# Fitting a helical minibinder to a Schlafen AlbA-2 protein

The starting design is a 64-residue, three-helix minibinder that rests mainly its third helix against a bacterial Schlafen AlbA-2 domain-containing protein.

Target: MPESQNIEWKEKWKDDYLKWICGFANAQGGVLYIGKNDNGDVVGVDNAKKLLEDLPNKIKNAIGIVSEVNLNEYEDKEYIEINVMSHPFPVSCYGKYYVRSGSTNQLLTGASLDSFMLRKQGVTWDSVPVPYVTDKDLSDEAVKHFIKNAVEPFPKK

Starting design: STLDFPPADSFEERYARFAPYFDQLDRGELTGEEIEELRERARENRGLMLIFRARLETRRAAAQ

In silico complex, binder last:
Amino acid sequence: MPESQNIEWKEKWKDDYLKWICGFANAQGGVLYIGKNDNGDVVGVDNAKKLLEDLPNKIKNAIGIVSEVNLNEYEDKEYIEINVMSHPFPVSCYGKYYVRSGSTNQLLTGASLDSFMLRKQGVTWDSVPVPYVTDKDLSDEAVKHFIKNAVEPFPKK
Amino acid sequence: STLDFPPADSFEERYARFAPYFDQLDRGELTGEEIEELRERARENRGLMLIFRARLETRRAAAQ
């Protein structure tokens, strides 16, 4: 229970954690805490007010989204809470696409990236609906059917 | 044209023709002219264009 699909705890900020924010945005959303240990205990973070000022711009520059960044206090220790909503369109972090899967963050490449892009975008536009599935649920037949319906001209239209 | 795009009757056939070039793009094996030709061909189809943009963005990030 210390970590879940929607929660990540870090003691200190590192710019590498922008990848986790991207992964949340591409998946179901989530919360990243800075100033909590692996058990979820508040340990505090140095320069929390500076982080509050800097993080919104770092997130916008790297990912292109606006996330809620809050400064909280518990027992005289300050920590940061970054709330990330699920984004309706694919987002990248400096050009790389990450997606939260379980408690992990997966870099999408090759066919997995292609499937993600089609699933996020192609099923909702002007065609017979095709079920959305996770990459691990896709079969060759389902992918072929999805791709055909998403990208072919609409001959009956 | 330096890229080979034989006629295709279905999206499956069309995607199959693009996939090797998308993989070459990931590996930095296409010239600038070939990338532009790939873009022009992918533009004819929304799904292929979405994939092309994502693959190109990822390649540019890797090439830094």
């Amino acid at each position: 229970m210390p970590e879940s699909q929607n929660i990540e705890w870090k003691e200190k900020w590192k710019d590498d954690y922008l990848k986790w924010i991207c992964g949340f945005a591409n998946a179901q959303g989530g919360v990243l805490y800075i100033g909590k240990n692996d058990n979820g205990d508040v340990v505090g973070v140095d320069n929390a007010k500076k982080l509050l000022e800097d993080l919104p711009n770092k997130i916008k520059n790297a990912i292109g989204i606006v996330s809620e960044v809050n400064l909280n206090e518990y027992e005289d220790k300050e920590y940061i809470e970054i709330n990330v909503m699920s984004h309706p369109f694919p987002v990248s972090c400096y050009g790389k696409y990450y997606v939260r899967s379980g408690s992990t963050n997966q870099l999408l490449t090759g066919a997995s990236l292609d499937s993600f892009m089609l699933r996020k975008q192609g099923v909702t536009w002007d065609s017979v609906p095709v079920p959305y599935v996770t990459d691990k649920d896709l079969s060759d037949e389902a992918v072929k059917h999805f791709i055909k319906n998403a990208v072919e001209p609409f001959p009956k239209k | 044209s330096t890229l080979d795009f034989p006629p295709a009757d279905s999206f499956e056939e069309r995607y199959a023709r693009f996939a090797p070039y998308f993989d070459q793009l990931d590996r930095g094996e296409l010239t600038g002219e070939e990338i532009e030709e790939l873009r022009e061909r992918a533009r004819e189809n929304r799904g292929l264009m979405l994939i092309f943009r994502a693959r190109l963005e990822t390649r540019r990030a890797a090439a830094q």

On helix 3, binder I51 and A54 cover a largely nonpolar patch that includes target L113, M117 and L118. Binder R55 forms a salt bridge with target D114, while binder E57 and T58 hydrogen-bond to the target's S92–Y97 loop. From helix 1, binder Y15 also hydrogen-bonds to D114.

All structures and binding effects here are computed, not measured. Each variant edits the best design so far, called the template.

## Helix 3 and the preceding loop

Problem: What do N to F at position 45 and T to H at position 58 do?

Solution: Together they are predicted to diminish binding. The binder sits differently, with F45 against target V128 and position 58 losing its hydrogen bond to target G95. Neither edit can be blamed alone.

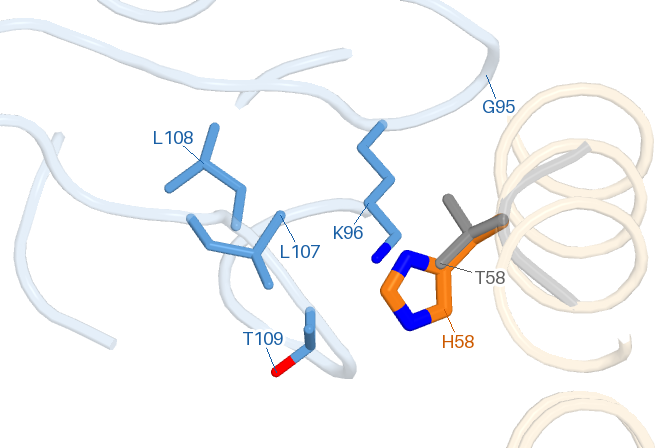
T to H at position 58 (old side chain gray, new orange), with target G95, K96, L108 and T109 in blue. Here and below, any dashes link polar atoms that lie close in one sampled model; some don't hold up in repeat predictions, and the text doesn't count them.

Problem: What about R to H at position 55?

Solution: This variant is expected to be a much weaker binder. No reliable placement emerges. Histidine, shorter and mostly uncharged, probably cannot replace arginine's salt bridge to target D114.

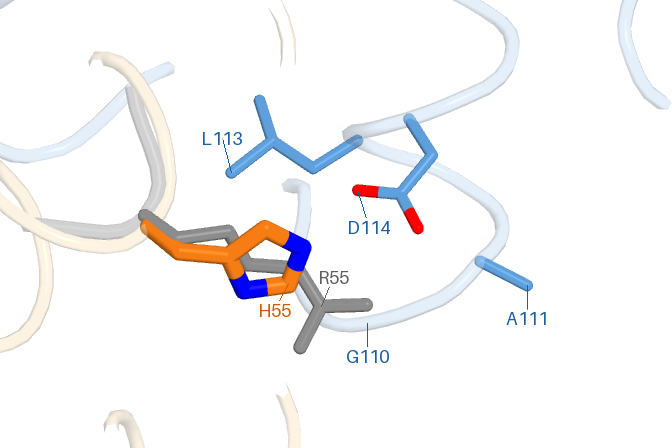
R to H at position 55, overlaid on the template's pose near target G110 and D114.

Problem: How does E to Y at position 57 fare?

Solution: It is expected to reduce affinity. The hydrogen bond to target S92 survives, but the one to Y97 goes and the binder reorients, perhaps to accommodate the ring.

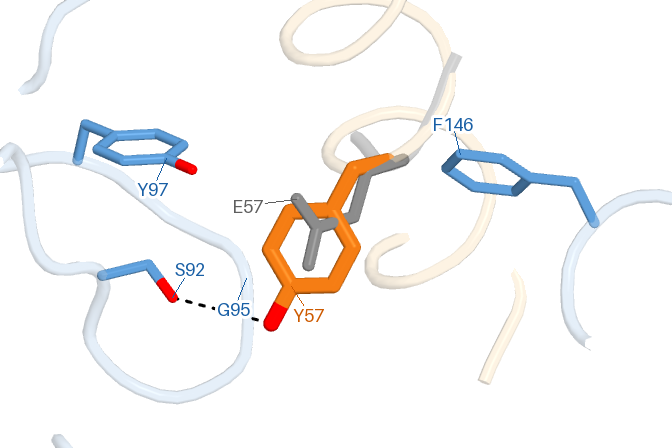
E to Y at position 57, with target S92, G95 and Y97.

Problem: What follows from G to W at position 47?

Solution: The edit is predicted to boost binding and enters the template. Glycine only grazes target L118, whereas tryptophan lies against L118 and V123, plausibly burying exposed nonpolar surface. Binder L50 also reaches target M117.

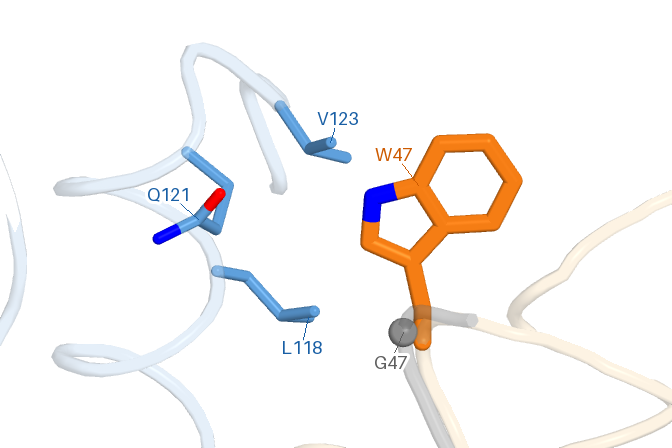
G to W at position 47, with target L118, Q121 and V123.

## Helices 1 and 2 and nearby edges

Problem: What do Y to L at position 15 and P to V at position 20 do?

Solution: The pair is predicted to be strongly deleterious. Leucine still touches target W125 but cannot hydrogen-bond to D114. That loss may matter, though V20, which makes no lasting contact, could contribute.

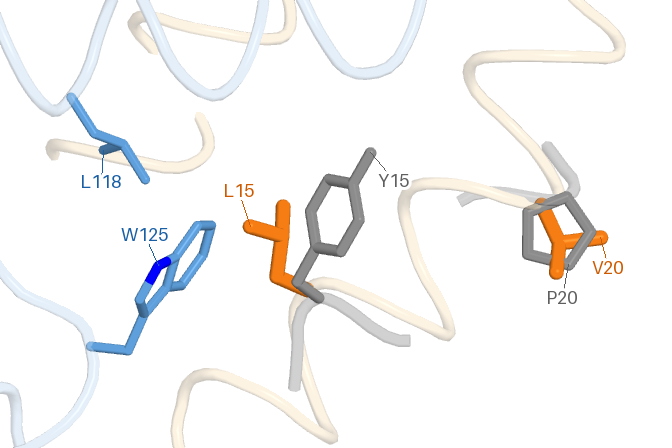
Y to L at position 15 and P to V at position 20, with target L118 and W125.

Problem: What about E to K at position 37 with E to D at position 40?

Solution: They are predicted to be neutral and are not kept. Neither position engages the target steadily, before or after.

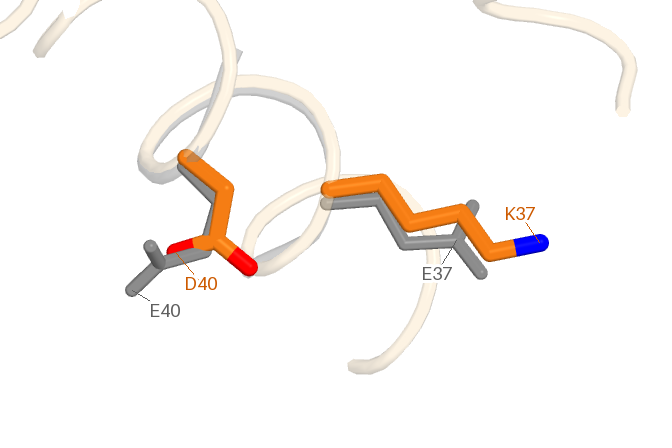
E to K at position 37 and E to D at position 40, with no target residue nearby.

Problem: How do R to E at position 46 and L to K at position 50 fare?

Solution: They are expected to enhance affinity, and both join the template. Position 46 stays unengaged, and position 50 loosens its hold on target M117 and Q121. The benefit may be indirect: the binder shifts, its Y21 and E37 meet target F146, and Y21 hydrogen-bonds to the backbone of target V143.

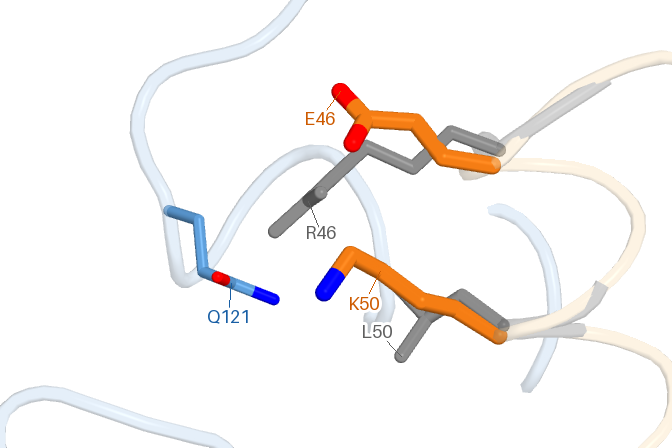
R to E at position 46 and L to K at position 50, with target Q121.

Problem: What comes of F to L at position 5 with Q to R at position 24?

Solution: Predicted binding is about unchanged, so the template stays. Binder L5 reaches target T134, position 24 loses a faint contact with target A150, and binder Y21 loses its hydrogen bond.

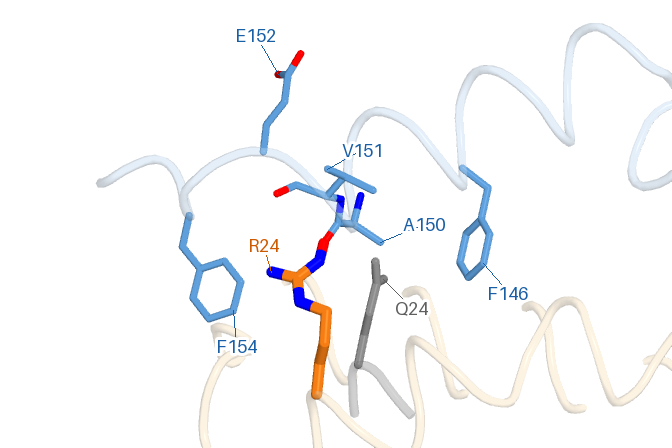
Q to R at position 24, with target F146, A150 and V151.

Problem: And F to L at position 5 alone?

Solution: It is predicted to be neutral and is dropped. Here leucine finds no consistent partner, suggesting a peripheral position.

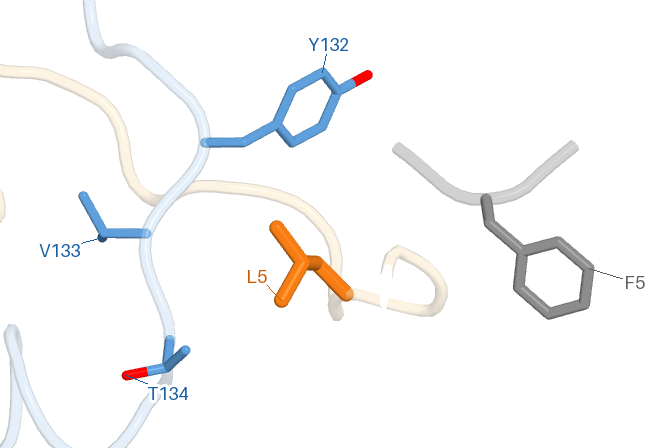
F to L at position 5, with target Y132, V133 and T134.

## Around target D114 and G95

Problem: What does R to N at position 55 do?

Solution: It is predicted to diminish binding sharply. The binder cannot be placed with confidence. Neutral asparagine is probably too short to reach target D114 and the G110 backbone as arginine does.

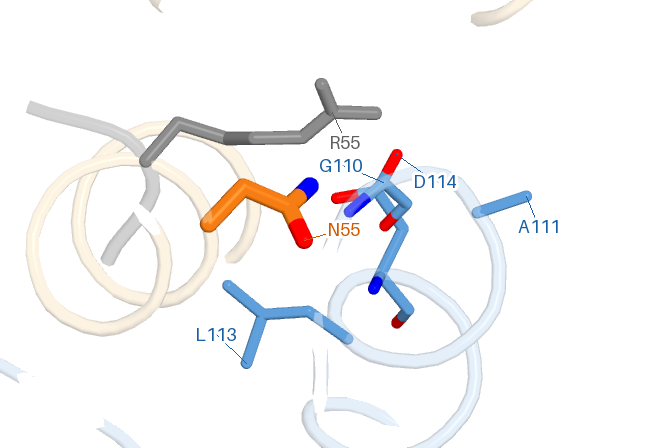
R to N at position 55, overlaid on the template's pose near target G110 and D114.

Problem: What about R to H at position 14 with T to Y at position 58?

Solution: Expected affinity holds level, and neither is kept. Position 14 leaves target V133 and L138, while position 58 trades hydrogen bonds to target G95 for packing against T109. The contacts do not explain why these losses are tolerated.

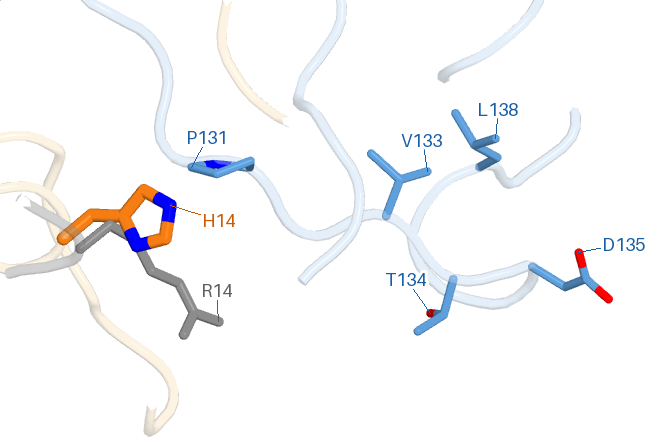
R to H at position 14, with target P131, V133 and L138.

Problem: How does A to Y at position 61 fare?

Solution: The variant is expected to be a weaker binder. Tyrosine adds contact with target Y94, but binder E57 stops packing against target Y97, and binder Y21 leaves target V143 and F146. The extra bulk may disturb the fit.

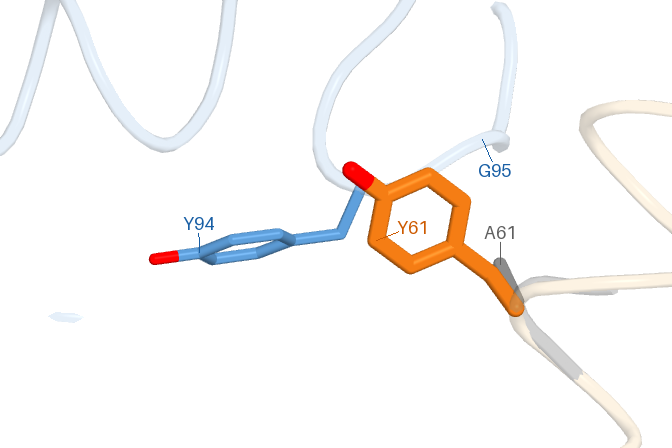
A to Y at position 61, with target Y94 and G95.

## Across the three helices

Problem: What do L to Q at position 38 and R to K at position 41 do?

Solution: They are expected to reduce affinity greatly. Both original residues merely brush the target, but the binder shifts and loses its contacts with target V143 and F146. Altered packing of helix 2 is one possible cause.

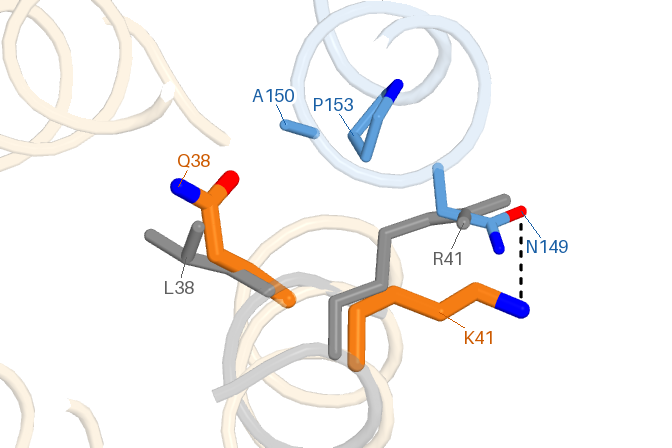
L to Q at position 38 and R to K at position 41, with target N149, A150 and P153.

Problem: What follows from F to R at position 11 with E to D at position 37?

Solution: The combination is predicted to be highly deleterious. Binder F11 had covered target W125 and V128; in a different pose, arginine meets V123 instead. Position 37 also leaves target F146, so either edit could be responsible.

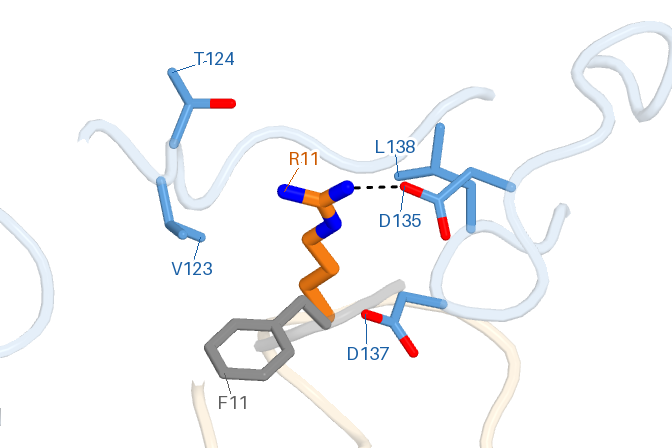
F to R at position 11, with target V123 and T124.

Problem: What does W to G at position 47 do?

Solution: A much weaker binder is expected. Packing against target L118, Q121, V123 and V128 shrinks to a glancing touch on L118, supporting tryptophan's role as an anchor.

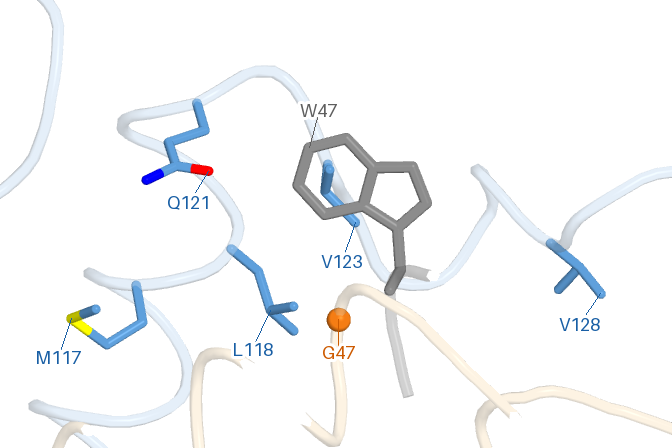
W to G at position 47, with target L118, Q121, V123 and V128.

Problem: What about D to H at position 26 with R to Q at position 55?

Solution: These edits are predicted to diminish binding severely. No dependable pose is found. Losing the salt bridge to target D114 would fit the other replacements of R55, though binder D26, which skims target G110, also changes.

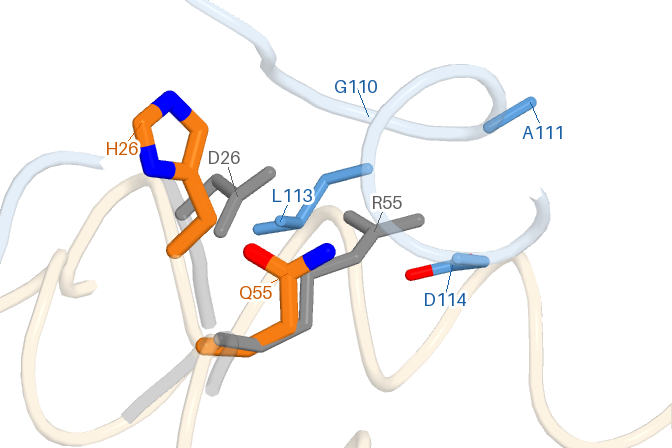
D to H at position 26 and R to Q at position 55, overlaid on the template's pose near target G110 and D114.

Problem: How do T to N at position 2 and R to A at position 17 fare?

Solution: They are predicted to be beneficial and enter the template. Position 2 stays unengaged, and position 17 gives up a salt bridge to target D140 and a hydrogen bond to L138. The binder shifts off target V143 and F146, while its A61 gains target K96. These contacts leave the improvement unexplained.

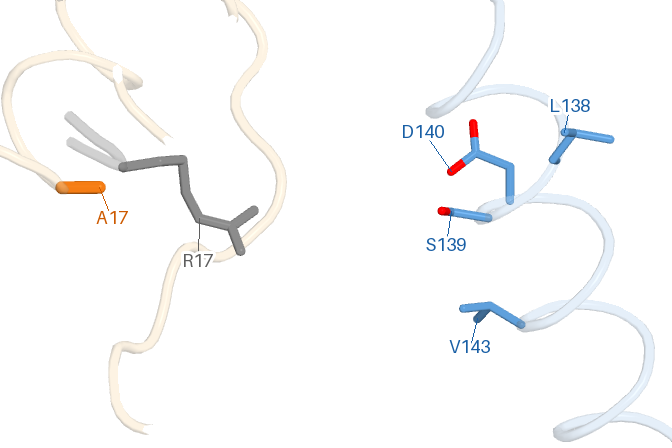
R to A at position 17, with target L138 and D140.

## The whole interface

The best design carries N2, A17, E46, W47 and K50. It is expected to be a far stronger binder than the start, and its interface is modelled with confidence.

Final design: SNLDFPPADSFEERYAAFAPYFDQLDRGELTGEEIEELRERARENEWLMKIFRARLETRRAAAQ

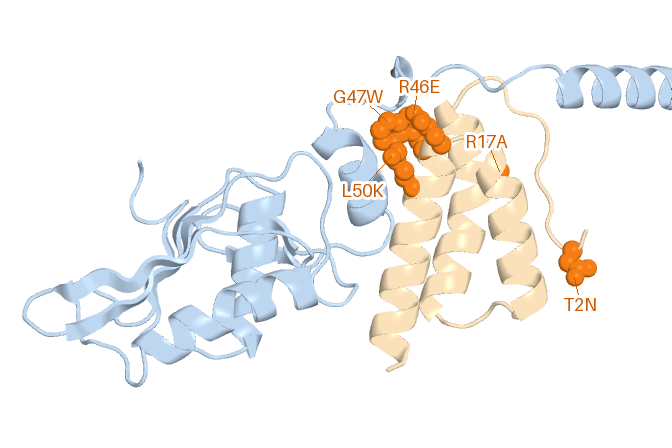
The final complex, with the target pale blue, the binder pale orange and side chains that differ from the start as orange spheres.

The predictions favor a binder anchored through helix 3. They call for arginine at position 55, facing target D114, and tryptophan at 47, over target L118, V123 and V128, with nonpolar I51 and A54 alongside on the binder. Against the target's G95 loop, they prefer glutamate at 57 and small alanine at 61 to tyrosine.

On helix 1, aromatic F11 and Y15 appear worth keeping against target W125, although that evidence comes from paired edits, as does the case for binder L38 and R41. Contacts with target V143 and F146 seem dispensable. Above all, the predictions argue against shortening or neutralizing binder R55, stripping away the side chain of W47, or placing bulky rings at positions 57 and 61.